Mutating a minibinder against a trichome birefringence-like protein

The target is a trichome birefringence-like C-terminal domain-containing protein from Mesangiospermae.

Target sequence: MFVGDSLNRNQWESMVCLVQSAVSPDKKYVTWEDQRVVFHAWEFNATVEFYWSPFLVESNSDNPKIHSIPTRIIDASAIAAHAENWRNADYLVFNTYIWWMNTLNMKLKRPGGQDWEDHDEVVRIEAYRKVLNTWAGWVNDNIDPARTSVFFMSMSPLHLSSSSLHSFWPF

Starting binder sequence: MSDSFALILNFANGKSVFVMIKRQSPDSDKYDVQVYFHDDDGDLKVERYEATYEELADLIKEIMERFSQ

Folding the sequences together gives this model.
């Protein structure tokens, strides 16, 4: 399952274009359920899945059909609702980068807050670190590494990261 | 921007296959393909292939035929 933002969705779409060329025209279809998009190659009883979760944690940006949100707000401790959709996958590929890079005014919902309006403004890097800590905690507590392989993608070389994540694309 | 691809195939029989596709170099017309899967003992295996872009669709079809059984 691919999990992420617009960049990860575009990668999923590119790979679906390749897979569908190998499948008979009448033996394939796409389904859309909330945050989940599934390509069905039913000729082979196979699926390719994408889950929309641009910040990994719960956010006001979780609706993939809403493209313009003036102020992005996250709940940095709230991952369980999204993660119930990830629990049974053999492979998880996370990419949450483009929406972080385009967001300088990140806001975090206050603990015990009633709605998204109850938030604090946080520097992007600190918000990102909190989110990755929540995500890593969930992976550590809920993923059996003998059953599920987890990958976390960085951006392409265009961002000039010297990261040692060579087991992940893009190159 | 077409230098690398990744694909996860999930099958109704409970099998899953992870396919990584990387262009060998910026000037190459060939791709390195890595196919990750678990064997009958649950051990992670990798198989390596070389393909042109035009051959990738046939390779993916062969993978789907093999693991859909």
């Amino acid at each position: 399952m691919f999990v992420g933002d617009s960049l990860n969705r575009n990668q999923w779409e590119s790979m679906v274009c390749l897979v569908q060329s190998a499948v008979s025209p009448d033996k394939k279809y796409v389904t859309w359920e909330d945050q989940r998009v599934v390509f069905h190659a039913w000729e082979f009883n196979a699926t390719v899945e994408f889950y929309w979760s641009p910040f990994l944690v719960e956010s006001n940006s979780d609706n993939p059909k809403i493209h313009s949100i003036p102020t992005r707000i996250i709940d940095a401790s709230a991952i369980a609702a999204h993660a119930e959709n990830w629990r049974n996958a053999d492979y998880l590929v996370f990419n949450t980068y483009i929406w972080w890079m385009n967001t300088l005014n990140m806001k975090l919902k206050r603990p015990g807050g009633q709605d998204w309006e109850d938030h604090d403004e946080v520097v992007r890097i600190e918000a990102y670190r909190k989110v990755l800590n929540t995500w890593a905690g969930w992976v550590n507590d809920n993923i059996d590494p003998a059953r599920t392989s987890v990958f976390f993608m960085s951006m392409s070389p265009l961002h000039l990261s010297s990261s040692s994540l060579h087991s992940f694309w893009p190159f | 921007m077409s230098d690398s691809f990744a694909l996860i195939l999930n099958f109704a029989n409970g099998k899953s296959v992870f396919v990584m596709i990387k262009r060998q170099s910026p000037d190459s017309d060939k791709y390195d393909v890595q196919v990750y899967f678990h064997d009958d003992d649950g051990d992670l295996k990798v198989e390596r292939y070389e393909a042109t872009y035009e051959e990738l669709a046939d390779l993916i079809k062969e993978i789907m035929e093999r693991f859909s059984q």

All structures and binding outcomes here were computed, not measured.

The first trial was Leu7Ile, on the binder's first strand, where leucine lay against the target's Met15, Val19 and Val48. Predicted affinity stood about level with that of the starting design, which remained the reference, the design to beat. Isoleucine lost Val48 while the binder's Leu9 picked up Val19, so the hydrophobic contact seems merely to have been redistributed.

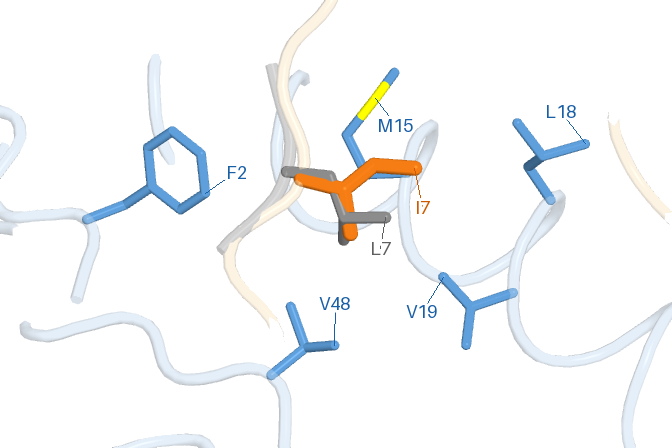
Leu7Ile near target Met15, Val19 and Val48, with the old side chain gray, the new one orange and target residues blue. Only one of the repeated predictions is pictured each time, with dashes for its possible hydrogen bonds; only those that persist from model to model count as bonds in the text.

Next door, Ile8Lys replaced a side chain nestled among the target's Met1, Phe2, Tyr91 and Val93. Following this mutation, the target was predicted to be bound far worse than by the reference. The binder could no longer be placed reliably, probably because burying a charge among these largely nonpolar residues is costly.

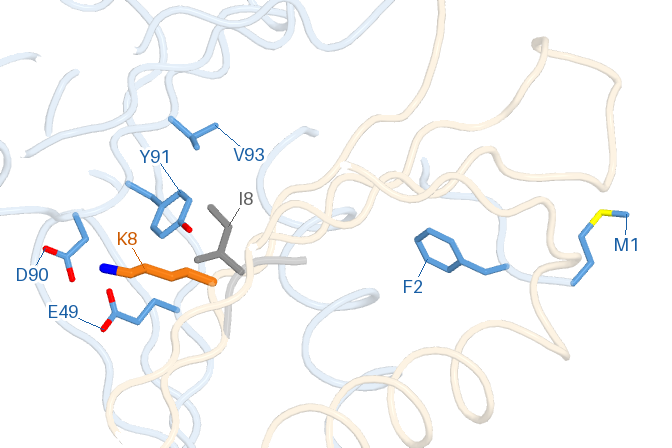
Ile8Lys with target Met1, Phe2, Tyr91 and Val93.

Leu44Glu changed a residue on the binder's fourth strand that only grazed the target's Tyr91. The variant was a keeper, predicted to bind better, and became the reference. Glutamate formed a hydrogen bond to the target's Ser149, suggesting that this peripheral spot makes better use of a polar tip than of leucine.

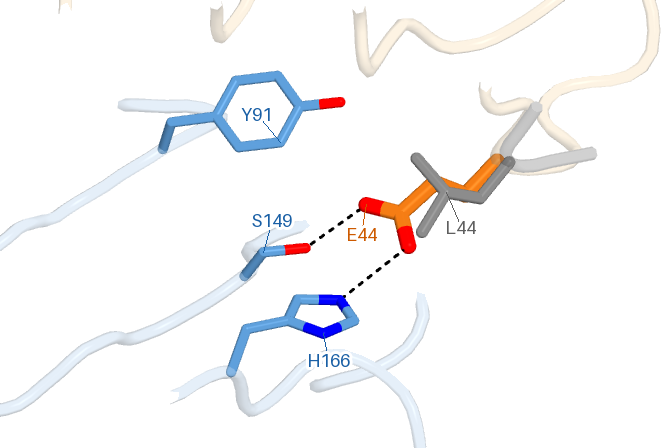
Leu44Glu with target Tyr91, Ser149 and His166.

Ile8Val + Tyr36Leu shrank the isoleucine in the nonpolar cluster and a third-strand tyrosine that met the target's Tyr91 through side-chain contact and a backbone hydrogen bond. With both mutations, the complex was expected to be more stable, and the pair was carried forward. Val8 kept the target's Phe2 and Tyr91 but lost Met1 and Val93, while Leu36 preserved the tyrosine's contacts. That does not explain the gain or show which mutation supplied it.

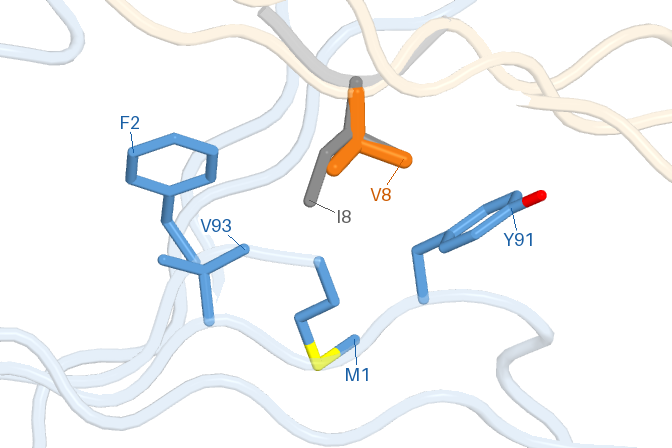
Ile8Val with target Met1, Phe2, Tyr91 and Val93.

Let's talk about Gly14Met + Leu56Met. The binder's Gly14, on its second strand, sat at the edge of the target's Asp90, and its helical Leu56 rested on the target's Leu18. The pair hurt predicted binding and was dropped. Both methionines had the same partners as before, so the contacts offer no explanation.

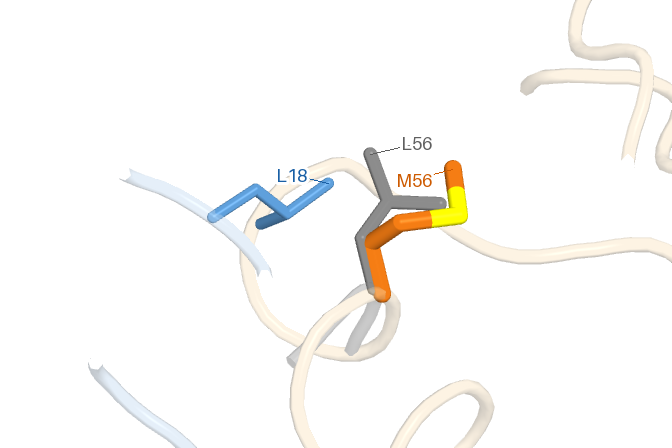
Leu56Met with target Leu18.

Further along the binder's helix, Met64Ser replaced a side chain touching the target's Val19 and Phe44. It was a large loss for predicted binding, and no trustworthy complex emerged. Small, polar serine probably could not cover the greasy surface that methionine had buried.

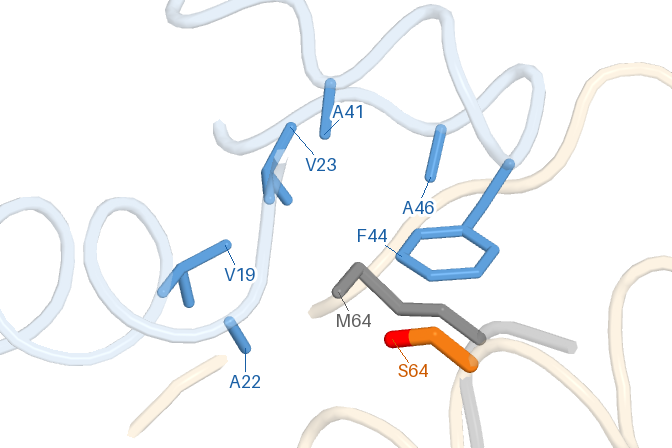
Met64Ser with target Val19, Phe44 and their neighbors.

Ala6Gly removed a first-strand methyl group that touched the target's Trp169. Predicted affinity stood above that of the reference, and the variant took its place. Glycine itself only brushed the target's Phe2 and Met15, but the binder's Phe18 gained the target's Phe2, and its Met20 gained Phe171. Losing the methyl may have let the sheet settle closer.

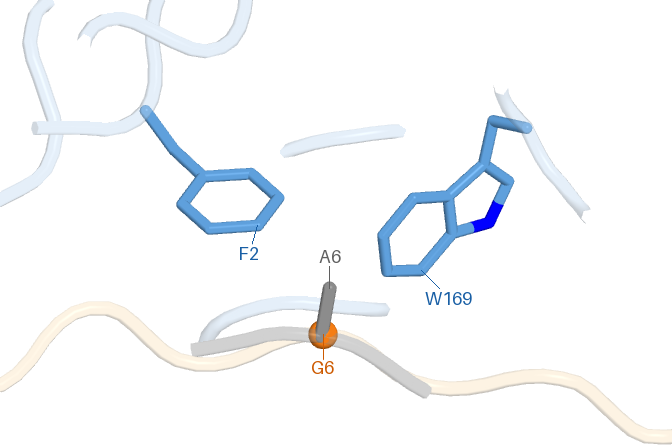
Ala6Gly with target Phe2 and Trp169.

In Ser16Glu + Lys61Ser, the binder's second-strand serine had been hydrogen-bonded to the target's Asp90 and in contact with Tyr91, while its helical lysine lay across Ala22 and Phe44. Following these mutations, the target was predicted to be bound far worse, and the binder's placement became uncertain. Glutamate may have repelled Asp90, and serine lacks lysine's long nonpolar stem, so either could be responsible.

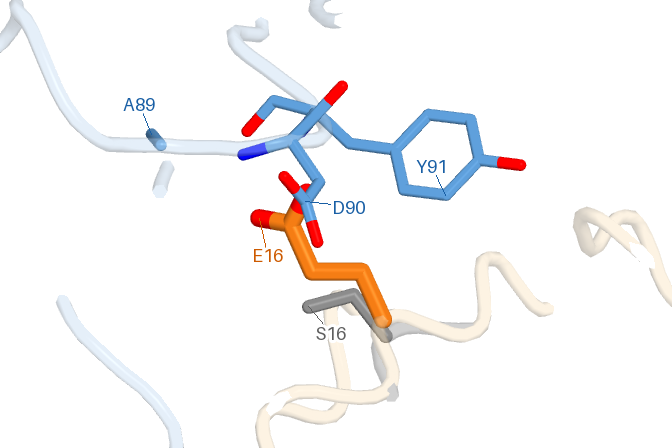
Ser16Glu, laid onto the earlier design's pose, with target Ala89, Asp90 and Tyr91.

Phe11Val + Leu36Phe altered the binder's first-strand ring on the target's Ala46 and its leucine beside Tyr91. This variant was one to drop, predicted to bind far worse. Val11 lost Ala46 and only skimmed the target's Asn45, while Phe36 touched Tyr91 and Phe151 but lost the backbone hydrogen bond. The contacts gained with Ala6Gly also vanished. Valine may be too short here, though the two effects cannot be separated.

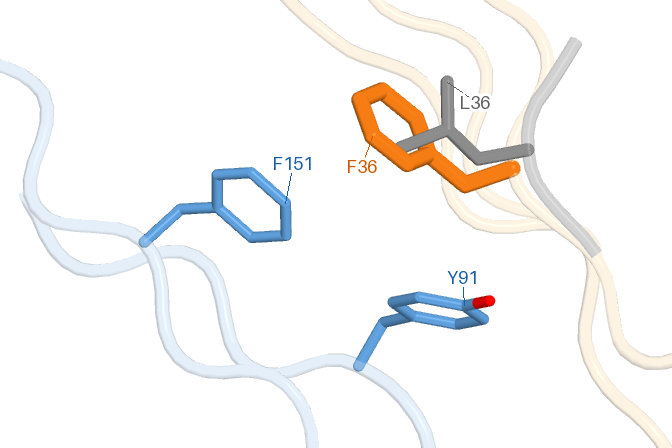
Leu36Phe with target Tyr91 and Phe151.

Phe11Tyr added only a hydroxyl to that ring on the target's Ala46. With it, the complex was expected to be less stable, so phenylalanine stayed. Tyrosine still reached Ala46, but the binder's Met20 lost the target's Phe171, and hydrogen bonds shifted around the target's Thr47, Asp90 and Tyr91. Accommodating the hydroxyl may have nudged the sheet out of position.

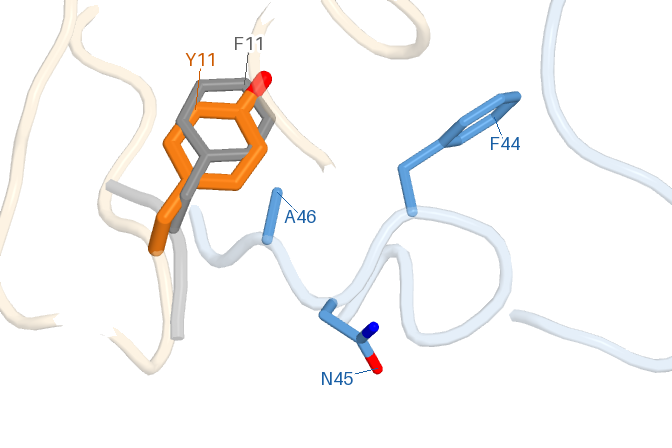
Phe11Tyr with target Phe44, Asn45 and Ala46.

Consider Leu9Tyr + Phe11Tyr, which repeated that mutation and also replaced a binder leucine in light contact with the target's Thr47 and Val48. The pair badly hurt predicted binding, gave no dependable binding mode and was discarded. Since Phe11Tyr alone did less harm, Tyr9 appears to have added to the damage, perhaps by bringing a hydroxyl into nonpolar surroundings.

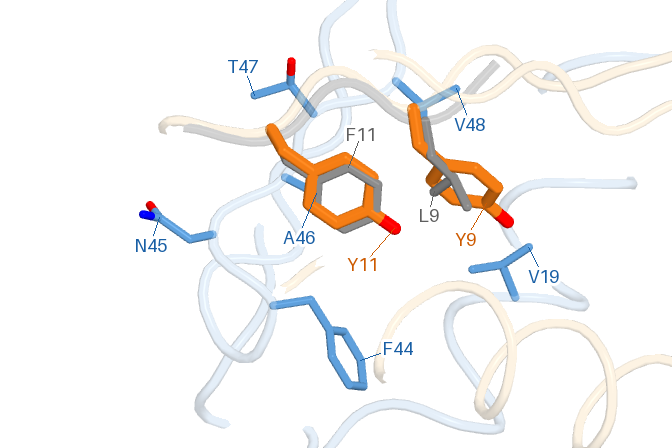
Leu9Tyr + Phe11Tyr with target Val19, Ala46, Thr47 and Val48.

Phe5Met + Leu7Gly trimmed the binder's first strand, where Phe5 touched the target's Met15 and Leu7 touched Met15, Val19 and Val48. The pair was a gain for predicted binding and became the reference. Met5 lay against the target's Ser14 and Leu18, while Gly7 made only faint contact. The binder's Ser4 and the backbone of Gly6 now hydrogen-bonded to the target's Gln11, and Val8 regained Met1, although Leu36 lost Tyr91. Together, the mutations may have let the strand approach the target's helix more closely.

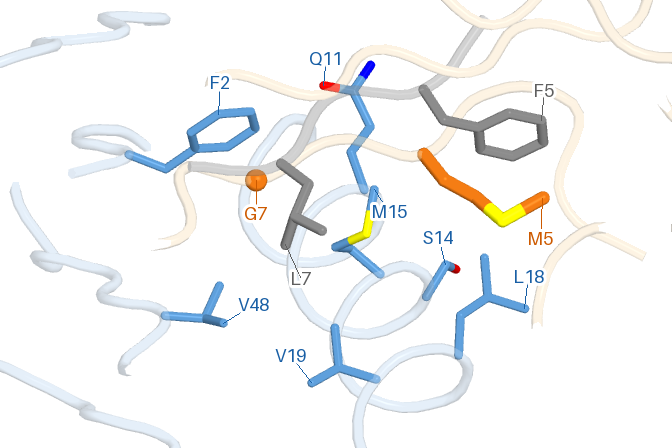
Phe5Met + Leu7Gly with target Gln11, Ser14, Met15, Leu18 and Val48.

Ser4Thr + His38Lys changed the binder's serine bonded to the target's Gln11 and a third-strand histidine that both touched and hydrogen-bonded to Tyr91. Predicted affinity stood about level with that of the reference, which was retained. Threonine touched Gln11 without the hydrogen bond, and lysine bonded to the backbone of the target's Ala146 instead. New contacts, including some with the target's Met153 and Phe171, may have offset the losses.

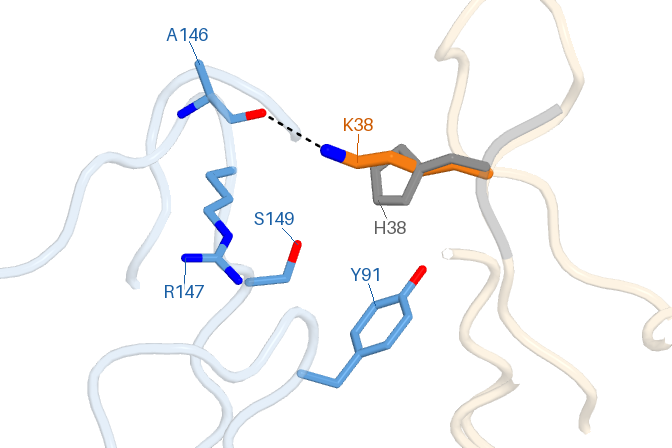
His38Lys with target Tyr91, Ala146, Arg147 and Ser149.

Leu9Phe + Ala57Val enlarged two lightly engaged binder residues, Leu9 near the target's Thr47 and Val48, and helical Ala57 near Leu18, Ser21 and Ala22. Afterward, the target was predicted to be bound about as well as by the reference, so neither was kept. Phe9 met the target's Met15, Val19 and Val48, and Val57 met Ser21 and Ala22, while the binder's Lys22 lost Phe171. A nonpolar ring apparently fit at position 9 in this design, but the added contact brought no net benefit.

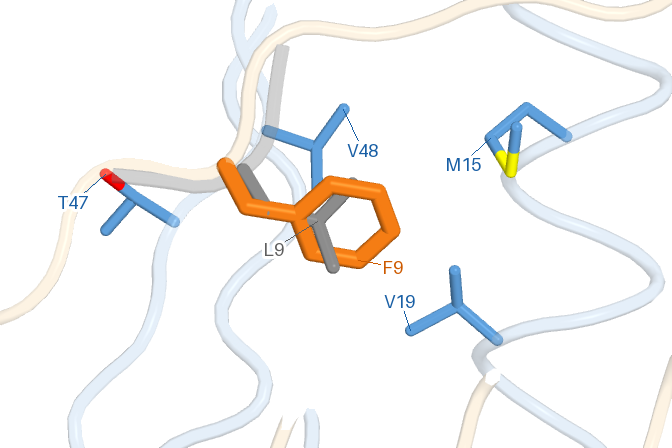
Leu9Phe with target Met15, Val19, Thr47 and Val48.

Leu9Met + Glu44Tyr changed the same leucine and the binder's Glu44, by now only loosely touching the target's Tyr91 and Ser149. The variant showed no real gain or loss in predicted binding and was set aside. Met9 remained lightly engaged, and Tyr44 leaned on the target's Phe151. The earlier hydrogen bond to Ser149 was already absent from the reference, which may be why glutamate could be replaced.

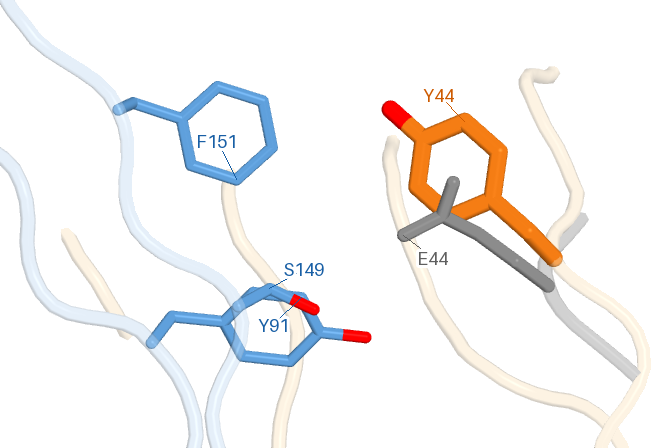
Glu44Tyr with target Tyr91, Ser149 and Phe151.

Gly7Lys + Leu9His replaced two first-strand binder residues, the glycine close to the target's Phe2, Met15 and Val48, and the leucine by Thr47 and Val48. With both, the complex was expected to be far less stable, and the pair was dropped. No convincing arrangement was found. Either the charged lysine or the polar histidine could have clashed with the character of this hydrophobic patch.

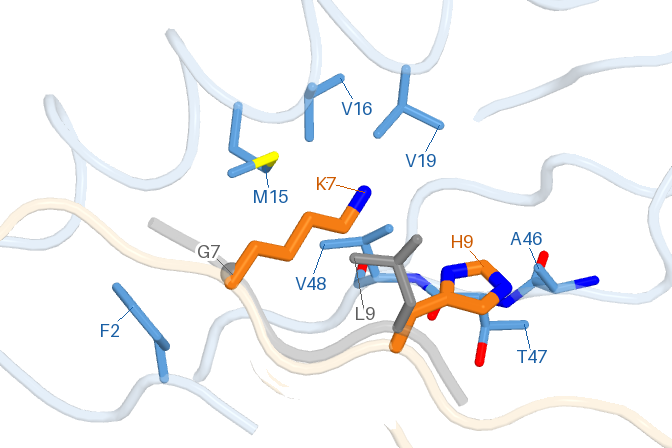
Gly7Lys + Leu9His, laid onto the earlier design's pose, with target Phe2, Met15, Val19 and Val48.

Now take Ile60Ala + Glu65Gln on the binder's helix, where isoleucine covered the target's Met15, Leu18 and Val19, and glutamate lay against Phe44. The pair left predicted binding about unchanged and was not kept. Ala60 retained only Leu18, and Gln65 still touched Phe44. The binder's Leu9 and Met64 gained the target's Val48 and Val23, respectively, perhaps compensating for the smaller side chain.

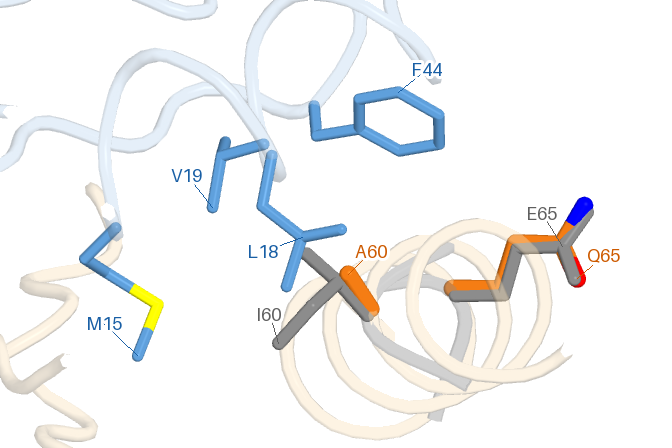
Ile60Ala + Glu65Gln with target Met15, Leu18, Val19 and Phe44.

His38Lys was then tried alone, again replacing the histidine bonded to the target's Tyr91. It was roughly neutral for predicted binding, and histidine stayed. Lysine hydrogen-bonded to the backbone of the target's Ala146 and Arg147, while the binder's Glu44 bonded to Tyr91. One set of polar interactions seems to have stood in for another.

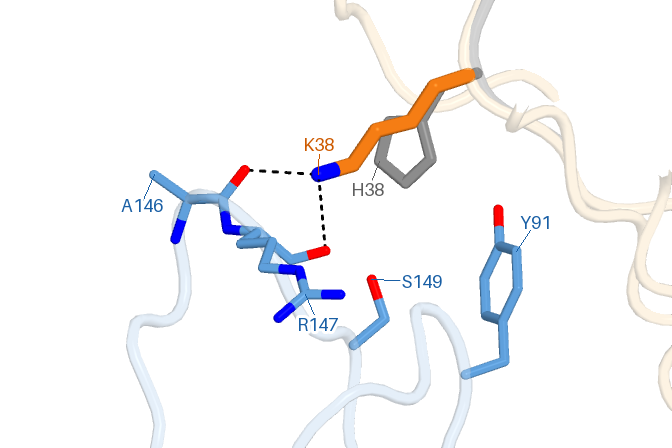
His38Lys with target Tyr91, Ala146, Arg147 and Ser149.

Met64Leu revisited the binder's methionine on the target's Val19 and Phe44. Predicted affinity stood about level with that of the reference, which was retained. Leucine kept Phe44 but lost Val19; elsewhere the binder gained contact at Val48 and lost some at Asn45, Trp169 and Phe171. Compared with serine, this suggests that the position needs nonpolar bulk more than methionine specifically.

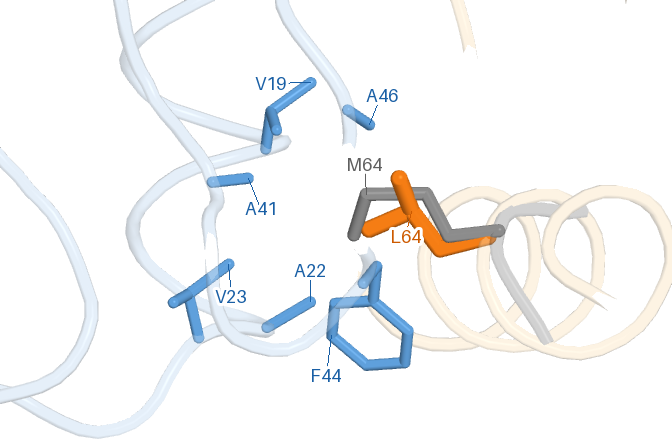
Met64Leu with target Val19, Phe44 and their neighbors.

The best design overall carried Phe5Met + Ala6Gly + Leu7Gly + Ile8Val + Tyr36Leu + Leu44Glu. It was predicted to bind far better than the starting design, with a confidently modeled interface.

Final binder sequence: MSDSMGGVLNFANGKSVFVMIKRQSPDSDKYDVQVLFHDDDGDEKVERYEATYEELADLIKEIMERFSQ

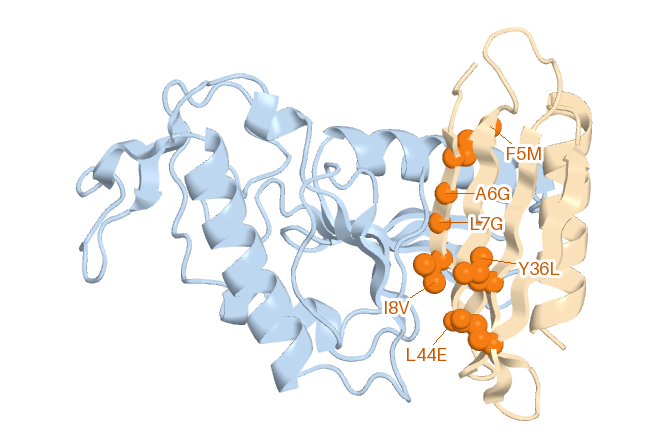
The final complex, with the target pale blue, the binder pale orange and side chains that differ from the start as orange spheres.

For this target, the predictions favor a binder with a slim first strand and largely nonpolar packing around it. They favor glycine at binder position 6 and, tested only as a pair, methionine at 5 with glycine at 7, an arrangement in which the strand hydrogen-bonds to the target's Gln11. Position 8 suits a small branched hydrophobe against the target's Phe2 and Tyr91, alongside the binder's Phe18. Position 11 suits phenylalanine on the target's Ala46, flanked by backbone hydrogen bonds to Asn45 and Thr47. On the binder's helix, position 64 needs a sizable nonpolar side chain against the target's Phe44, while binder positions 38, 44 and 60 appear more forgiving.

The predictions disfavor lysine at binder position 8, tyrosine at 11 and serine at 64. Paired mutations also warn, less directly, against lysine at 7, polar rings at 9, and giving up Ser16 and Lys61 together, particularly when that puts an acid beside the target's Asp90.